# Nanobody mutations and predicted binding to ENPP4

The starting design is a 127-residue nanobody with no reliably predicted position on its target, the human ectonucleotide pyrophosphatase/phosphodiesterase ENPP4 (UniProt Q9Y6X5). All structures and changes in binding described here are computed, not measured.

Target sequence: LPPKLLLVSFDGFRADYLKNYEFPHLQNFIKEGVLVEHVKNVFITKTFPNHYSIVTGLYEESHGIVANSMYDAVTKKHFSDSNDKDPFWWNEAVPIWVTNQLQENRSSAAAMWPGTDVPIHDTISSYFMNYNSSVSFEERLNNITMWLNNSNPPVTFATLYWEEPDASGHKYGPEDKENMSRVLKKIDDLIGDLVQRLKMLGLWENLNVIITSDHGMTQCSQDRLINLDSCIDHSYYTLIDLSPVAAILPKINRTEVYNKLKNCSPHMNVYLKEDIPNRFYYQHNDRIQPIILVADEGWTIVLNESSQKLGDHGYDNSLPSMHPFLAAHGPAFHKGYKHSTINIVDIYPMMCHILGLKPHPNNGTFGHTKCLLVDQWCI

Starting binder sequence: QVQLVESGGGLVQPGGSLRLSCVASGFTFSGDDYYAIGWFRQAPGKEREGLSSISGSSEGYTSYSDSVKGRFTISRDNAKNTVYLQMNSLKPEDTAVYYCAAGEYIRGSDYWTYDYWGQGTQVTVSS

The two are predicted to dock like this:
Amino acid sequence: LPPKLLLVSFDGFRADYLKNYEFPHLQNFIKEGVLVEHVKNVFITKTFPNHYSIVTGLYEESHGIVANSMYDAVTKKHFSDSNDKDPFWWNEAVPIWVTNQLQENRSSAAAMWPGTDVPIHDTISSYFMNYNSSVSFEERLNNITMWLNNSNPPVTFATLYWEEPDASGHKYGPEDKENMSRVLKKIDDLIGDLVQRLKMLGLWENLNVIITSDHGMTQCSQDRLINLDSCIDHSYYTLIDLSPVAAILPKINRTEVYNKLKNCSPHMNVYLKEDIPNRFYYQHNDRIQPIILVADEGWTIVLNESSQKLGDHGYDNSLPSMHPFLAAHGPAFHKGYKHSTINIVDIYPMMCHILGLKPHPNNGTFGHTKCLLVDQWCI
Amino acid sequence: QVQLVESGGGLVQPGGSLRLSCVASGFTFSGDDYYAIGWFRQAPGKEREGLSSISGSSEGYTSYSDSVKGRFTISRDNAKNTVYLQMNSLKPEDTAVYYCAAGEYIRGSDYWTYDYWGQGTQVTVSS
């Protein structure tokens, strides 16, 4: 029988939540499996880009989902959370569920993972749910487990996405211990339910399960605002994305716009596209705008009347507050092993190995994750 | 169409109490994931300030700003589709127009926006 893999994401699960809160169910999962304490994600540290990086092994400039809000100047198309279904945006890469279900006698299933309700290269996940945040975790899990039990053709790769703790992290901020403790306890209970359901259905012993996240969360404050309107008139540019990485399409000479912005705040870096630091791997795609503004951690770029978040992400991917974790359990994984750090792009070649898939060209390094796997010589 | 109507404002002496109500129509709180009702205020010449929120989920998670924590209590009555703000130990600096607003989380933008606002109710704390 082909190996099976379930990939689960809890959006916005900061790595140090594991050390700062109690997770009896997740800790039991880790004890019998593996933990990677920090996953270095890709810049920008936003939801859509990082979820696509996990399943393609590519930096954002290479897979083309470069932000949660994008504009393509050639086609005049806009991408947003409410306008994410055009295959145009997703077709610069091949996600693992497409590769998986194109193999003979295999299918893929998805419960809400970003992109799985879009036909990519004319292929949509064999079983999927249209995105709807009102659908409970229990219903998402029921669908996934029903599809994993489908034996013809078998579902060998499944994804499951949940919006917490990201939603609560934005609403309350990661420093609100009372609210975050309740939210994180609920998530731990959901992990307990997931494991118990897999055991009850006879799936647990032969299913590989990865629990991970796309990014962390940092505290914001009304005392740490960068008011863009005080630096530059709206008429000089089109705003494609605002905070904490603003994407600026100049309406006048780019150098003039840059000069108006460069001294706007000591808490914001202003980059011409060609000057974006190489370590971000965030330059070589037409969807990256000619000027980007990168706020310091905990600072929010606003237009005078924007909503106030108490927590945010999207900042420099070197910041520990932006890093998620990865835990895994199953026949492919060691028991009780801890590893300090991997890159988020390394998850893709590891998953391809577990599933016996040939990876597409990617930015991941299989060697970074081979110590997690029982069939590899760890050196 | 979602509408929010505040009531319960008025004149009160320092140290007094008021209870504000926010009646919602056009949606139902209970069972709605990722919705919240928040209370805000704006004093003359000041920016609008968030005070408290209660989530639309069955758990009804609450939040409070430091300026009101311990003095104000948010609650809801799902049968009446109403959210309350109990304001105790009122001070002259609590004088403001108080607004309720409905907000929602949108995954893809990591967006928490308050799209629906009431017209406001005046609270004045003076002797």
């Amino acid at each position: 029988l082909p190996p099976k893999l379930l990939l689960v994401s809890f959006d916005g699960f900061r790595a140090d939540y594991l050390k700062n809160y109690e997770f009896p169910h997740l800790q039991n999962f880790i004890k019998e499996g593996v933990l990677v304490e920090h996953v270095k994600n890709v810049f920008i540290t936003k939801t859509f880009p990082n979820h696509y990086s996990i399943v393609t092994g590519l930096y954002e400039e290479s897979h083309g989902i470069v932000a949660n809000s994008m504009y393509d100047a050639v086609t005049k198309k806009h991408f947003s959370d409410s306008n994410d279904k055009d295959p145009f945006w997703w077709n610069e890469a091949v996600p693992i569920w497409v590769t998986n279900q194109l193999q003979e006698n295999r299918s893929s299933a998805a419960a809400m993972w970003p992109g799985t309700d879009v036909p990519i290269h004319d292929t949509i996940s064999s079983y999927f749910m249209n995105y709807n945040s009102s659908v409970s975790f229990e219903e998402r899990l029921n669908n996934i487990t029903m599809w994993l039990n489908n034996s013809n053709p078998p579902v060998t790769f499944a994804t499951l996405y949940w919006e917490e703790p990201d939603a609560s992290g934005h609403k309350y901020g990661p420093e609100d211990k009372e609210n975050m403790s309740r939210v994180l306890k609920k998530i731990d209970d959901l992990i307990g339910d997931l494991v118990q359901r897999l055991k009850m259905l006879g799936l647990w012993e032969n299913l590989n399960v990865i629990i991970t996240s796309d990014h962390g969360m940092t505290q914001c404050s009304q005392d740490r605002l960068i008011n863009l309107d005080s630096c530059i008139d709206h008429s000089y540019y089109t705003l494609i994305d605002l905070s904490p990485v603003a994407a600026i399409l100049p309406k006048i000479n780019r150098t003039e716009v840059y000069n108006k912005l460069k001294n706007c705040s000591p808490h914001m870096n202003v980059y011409l596209k060609e000057d974006i630091p190489n370590r971000f791997y965030y330059q070589h795609n037409d969807r990256i705008q000619p000027i980007i503004l990168v706020a310091d951690e905990g600072w929010t770029i606003v237009l005078n009347e924007s909503s106030q978040k108490l927590g945010d992400h999207g900042y420099d991917n070197s910041l520990p507050s932006m890093h998620p974790f990865l835990a895994a359990h199953g026949p492919a994984f060691h028991k009780g092993y801890k590893h300090s750090t991997i890159n988020i792009v390394d998850i893709y070649p590891m998953m391809c190995h577990i599933l016996g898939l040939k990876p597409h060209p990617n930015n991941g390094t299989f060697g970074h994750t081979k110590c997690l796997l029982v069939d590899q010589w760890c050196i | 169409q979602v509408q929010l109507v505040e009531s319960g404002g008025g004149l009160v002496q320092p140290g007094g109490s008021l209870r504000l109500s926010c009646v919602a129509s056009g949606f139902t709180f209970s069972g709605d994931d990722y919705y919240a009702i928040g209370w805000f205020r704006q004093a003359p010449g000041k920016e609008r300030e968030g005070l408290s929120s209660i989530s639309g989920s069955s758990e009804g998670y609450t939040s409070y700003s430091d300026s009101v924590k311990g003095r104000f209590t948010i609650s809801r009555d799902n049968a009446k589709n109403t959210v309350y703000l109990q304001m105790n130990s009122l001070k002259p600096e609590d004088t403001a127009v108080y607004y309720c607003a409905a907000g929602e989380y949108i995954r893809g933008s990591d967006y928490w926006t308050y799209d629906y606002w009431g017209q406001g109710t005046q609270v004045t704390v003076s002797s």

Residues are numbered sequentially along each chain, rather than by an antibody scheme. CDR1, CDR2 and CDR3 are the binder's variable loops, and each variant is built on the incumbent, the best design so far.

## Variant 1: Asn34, Asn108 and Tyr110

As far as binding goes, asparagine in place of both Tyr34 (CDR1) and Gly108 (CDR3), with tyrosine in place of Asp110 (CDR3), is predicted to be neutral. Moving an aromatic ring between loops and removing a charge leaves the binder's placement uncertain, and the starting design stays.

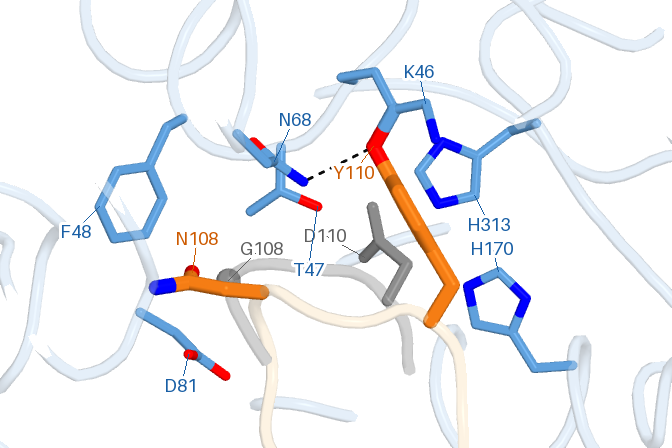
Tyrosine in place of Asp110 and asparagine in place of Gly108, with old side chains gray, new ones orange, and target residues including Lys46, Asn68 and His170 blue. In every panel, a dashed line is a polar contact in that particular model; the description keeps to bonds found in a majority of the models.

## Variant 2: Ser32, Asp55 and Ser56

With serine in place of Asp32 (CDR1), aspartate in place of Ser55 and serine in place of Gly56 (both CDR2), predicted affinity stays level. A negative charge shifts from CDR1 to CDR2, but no definite binding mode emerges and the mutations are dropped.

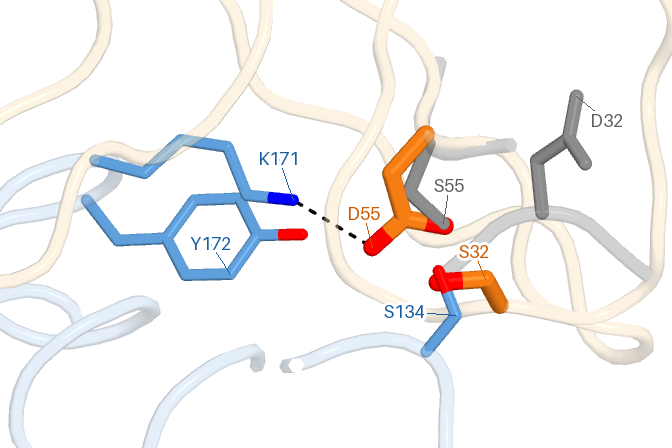
Aspartate in place of Ser55 and serine in place of Asp32, with target Ser134, Lys171 and Tyr172.

## Variant 3: Ser32 and Tyr57

In CDR1 and CDR2, serine in place of Asp32 and tyrosine in place of Ser57 leave modelled binding as poor as before. The added aromatic surface does not settle the binder on the target, and the incumbent stands.

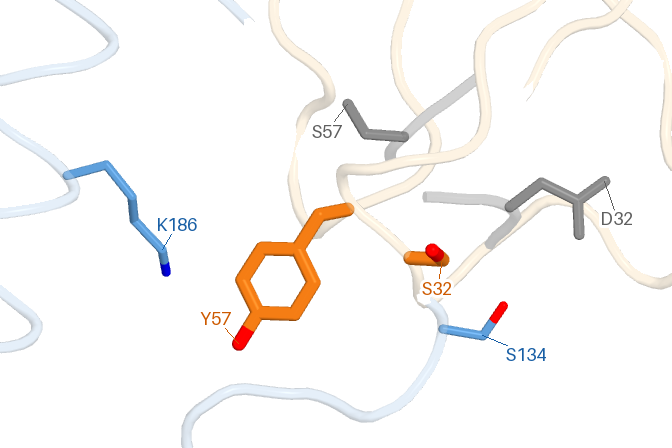
Tyrosine in place of Ser57 and serine in place of Asp32, with target Ser134 and Lys186.

## Variant 4: Asp30, Ser31 and Ser32

For predicted binding, aspartate in place of Ser30, with serine in place of both Gly31 and Asp32, is neutral. CDR1 loses a flexible glycine and its charge moves two positions, yet the placement remains unresolved. Despite the tie, this variant becomes the incumbent.

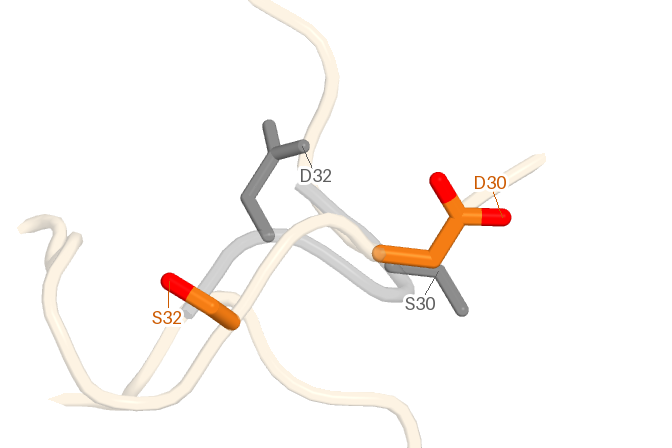
Serine in place of Asp32 and aspartate in place of Ser30, with no target residue near enough to draw.

## Variant 5: Trp53, Gln55 and Leu105

For the variant with tryptophan in place of Ser53, glutamine in place of Ser55 and leucine in place of Tyr105, computed affinity remains equally poor. A bulkier CDR2 and a less aromatic CDR3 yield no dependable interface, so the set is discarded.

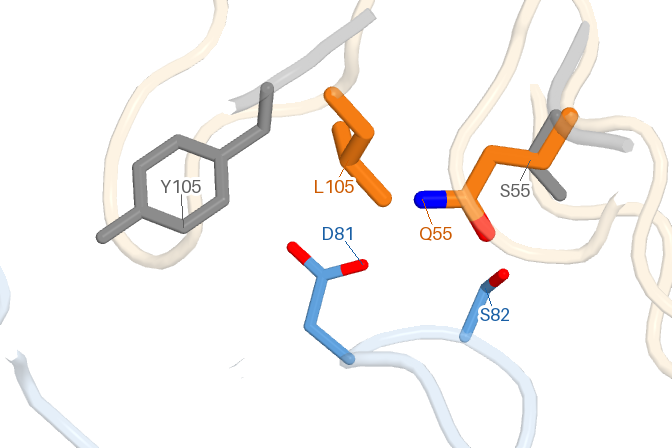
Leucine in place of Tyr105 and glutamine in place of Ser55, with the old binder overlaid on the new pose beside target Asp81 and Ser82.

## Variant 6: Ser30, Gly31 and Lys57

Across CDR1 and CDR2, serine in place of Asp30, glycine in place of Ser31 and lysine in place of Ser57 leave predicted binding as is. The binder becomes more positive without finding a clear site, and the incumbent is kept.

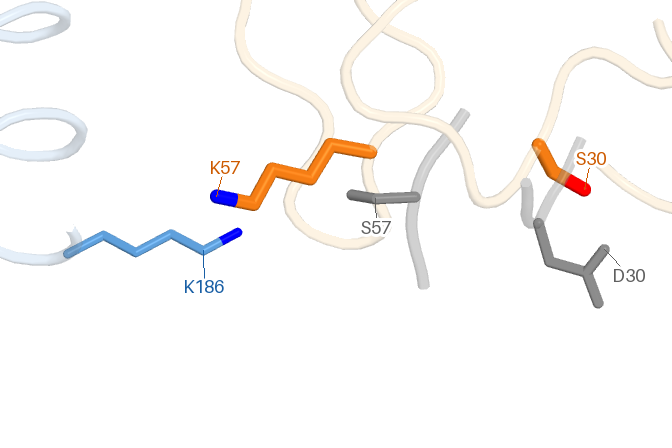
Lysine in place of Ser57 and serine in place of Asp30, with target Lys186.

## Variant 7: Ser30, Gly31 and His57

Serine in place of Asp30, glycine in place of Ser31 and histidine in place of Ser57 are together computed to be neutral for binding. Like tyrosine and lysine before it, histidine at position 57 comes with no trustworthy pose. Nothing is carried forward.

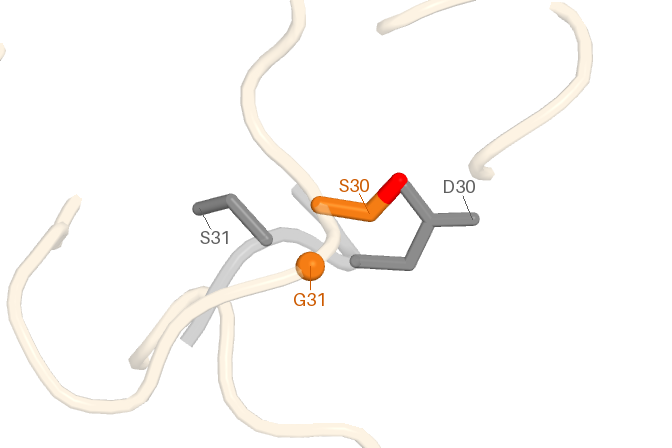
Serine in place of Asp30 and glycine in place of Ser31, with no target residue in drawing range.

## Variant 8: Ser30

With only serine in place of Asp30, expected affinity stays level. Removing this CDR1 charge leaves the binder's orientation undetermined, and the incumbent keeps its aspartate.

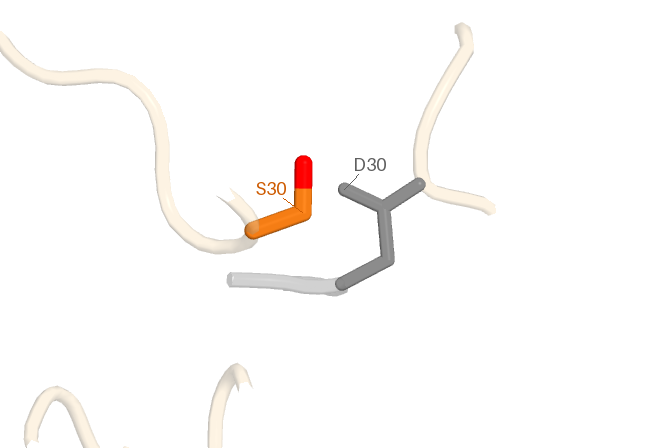
Serine in place of Asp30, with no target residue close enough to show.

## Variant 9: Ser30, Gly31 and Glu62

In CDR1 and CDR2, serine in place of Asp30, glycine in place of Ser31 and glutamate in place of Thr62 leave modelled binding unchanged. There are again no reliable contacts to interpret, and variant 4 remains the incumbent.

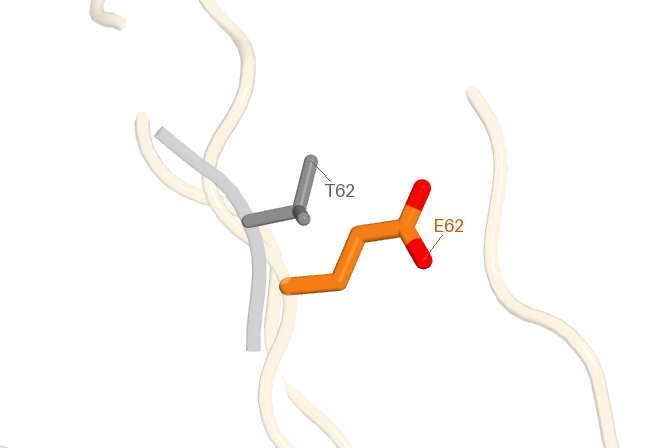
Glutamate in place of Thr62, with no target residue near enough to appear.

## Variant 10: Asp53 and Phe61

As far as binding goes, aspartate in place of Ser53 with phenylalanine in place of Tyr61, both in CDR2, is predicted to be beneficial. The previously unplaced binder now adopts a defined pose. Its Asp53 forms a salt bridge with target Lys171, while its Phe61 rests against target Lys186.

Both lysines lie in helices, and they illustrate two ways to engage this residue: a carboxylate can pair with the charged tip, and a ring can cover the hydrocarbon stem. Either may help, since the mutations arrive together. This variant becomes the incumbent.

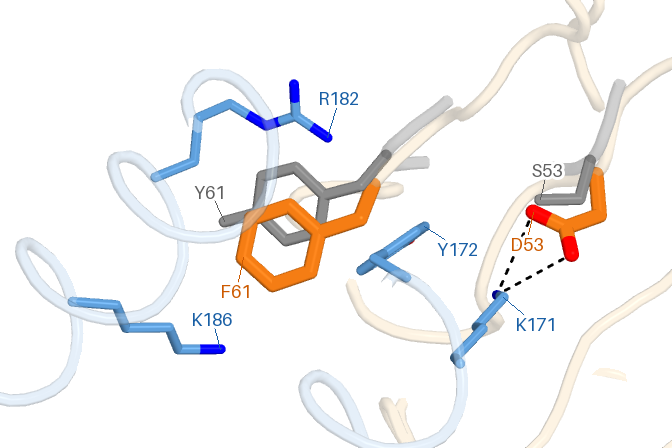
Phenylalanine in place of Tyr61 and aspartate in place of Ser53, with target Lys171, Tyr172, Arg182 and Lys186.

## Variant 11: Ser30, Gly31, Ser35 and His111

With serine in place of Asp30, glycine in place of Ser31, serine in place of Tyr35 (all CDR1) and histidine in place of Tyr111 (CDR3), predicted affinity rises. Binder positions 30 and 31 make no lasting contact before or after. Ser35 just grazes target Ser134, where Tyr35 had no stable partner. Tyr111 lay against Lys309 in a target loop, whereas His111 holds no persistent contact.

These contacts do not explain the gain. Smaller side chains at 35 and 111 may let the loops settle better, but neither is tested alone. All four mutations pass into the new incumbent.

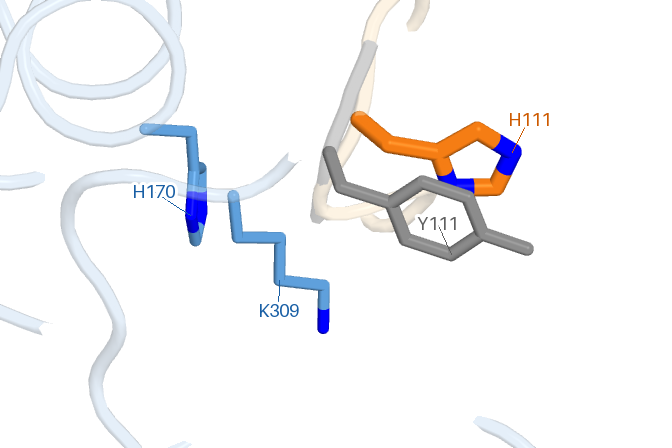
Histidine in place of Tyr111, with target His170 and Lys309.

## Variant 12: Tyr61

In CDR2, tyrosine in place of Phe61 leaves predicted binding about as is. The incumbent's Phe61 lies against target Arg182 and Val183, while Tyr61 keeps only Arg182.

Elsewhere, binder Tyr105 and Trp112 gain packing against target Asp166 and His170 respectively, and binder Ser109 gains a hydrogen bond to target Asp81. Binder Glu59 loses its salt bridge to target Lys186. Binder Asp110 loses its packing against target His170, but also escapes the like charge of target Asp166.

These shifts plausibly cancel, and Phe61 stays. Tolerance of the hydroxyl suggests that Asp53 matters more in variant 10, although the background differs.

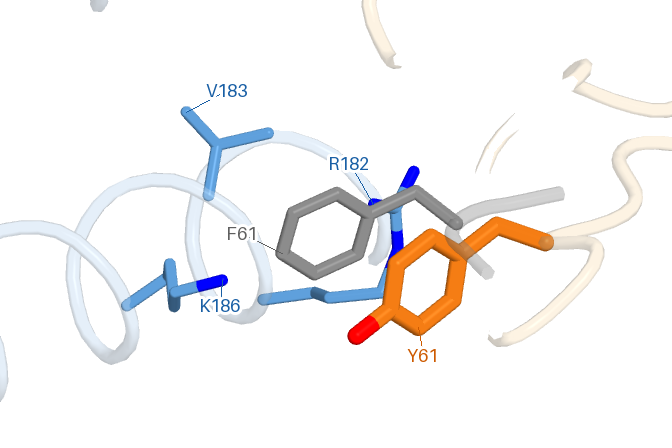
Tyrosine in place of Phe61, with target Arg182, Val183 and Lys186.

## Variant 13: Tyr55, Tyr61 and Val106

For predicted binding, tyrosine in place of both Ser55 and Phe61 (CDR2), with valine in place of Ile106 (CDR3), is probably detrimental. Ser55 had no regular contact, whereas Tyr55 leans on target Lys171. Tyr61 again loses target Val183, and Val106 retains isoleucine's partners, target Asp81 and Tyr131. Binder Ser32 gains a hydrogen bond to target Ser134, and binder Tyr105 gains contact with target Asp166.

Because Tyr61 alone is roughly neutral, the other two mutations are likelier causes. Tyr55 may crowd the lysine that pairs with Asp53, or the shorter valine may bury less surface. The incumbent stands.

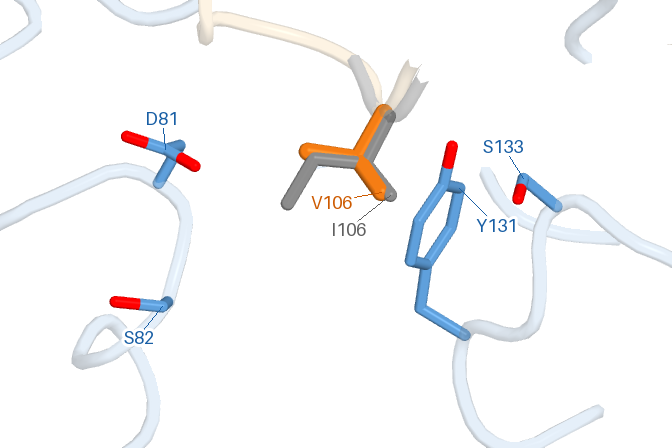
Valine in place of Ile106, with target Asp81, Ser82, Tyr131 and Ser133.

## Variant 14: Trp109

For the variant with tryptophan in place of Ser109 in CDR3, computed affinity falls. Both side chains only brush Asp81 in a target loop, so the large ring adds little contact. Binder Asp110 gains a hydrogen bond to target Thr47 and contact with His313, but binder Phe61 and Tyr105 part from target Arg182 and Glu163 respectively. The extra bulk may shift the binder at the expense of existing packing. Ser109 is retained.

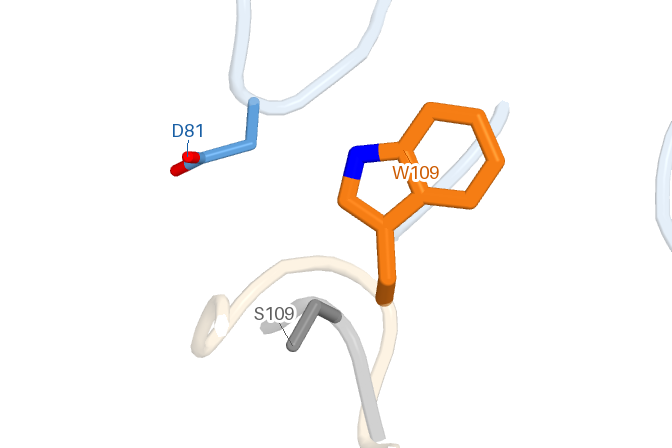
Tryptophan in place of Ser109, with target Asp81.

## The final design

Variant 11 is the best overall. It differs from the start by Ser32, Ser35, Asp53, Phe61 and His111. Its predicted binding is far better than the starting design's, although the modelled interface is still weak.

Final binder sequence: QVQLVESGGGLVQPGGSLRLSCVASGFTFSGSDYSAIGWFRQAPGKEREGLSDISGSSEGFTSYSDSVKGRFTISRDNAKNTVYLQMNSLKPEDTAVYYCAAGEYIRGSDHWTYDYWGQGTQVTVSS

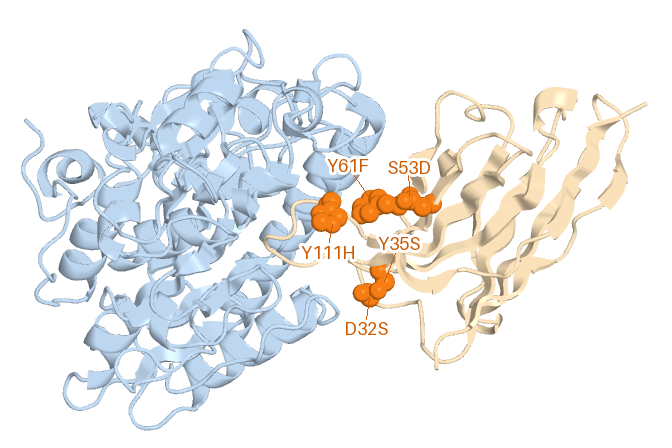
The final complex, with the target pale blue, the binder pale orange and side chains that differ from the start as orange spheres.

## What the predictions favor against ENPP4

Along the target's helices, the predictions favor acidic side chains facing lysines, with aromatic rings nearby. Binder Asp53 pairs with target Lys171, and binder Asp33 and Glu59 with target Lys186. Binder position 61 accepts phenylalanine or tyrosine against target Arg182. Binder Tyr34, Tyr105 and Trp112 combine packing with hydrogen bonds along the target stretch from Trp162 to Lys171.

CDR3 also reaches the target's loops. Its hydrophobic Ile106 meets target Tyr131, its Arg107 pairs with target Asp84 amid aromatic residues, and its Gly108 backbone bonds to target Asn68. Binder Asp110 pairs with target Lys46 but sits near the acidic Asp166 and Asp312, a possible liability. These roles are read from the model, not isolated by single mutations.

The predictions argue against tryptophan at binder position 109 and, less firmly, against combining Tyr55, Tyr61 and Val106. They favor preserving the charge pairs and aromatic packing over adding bulk beside them.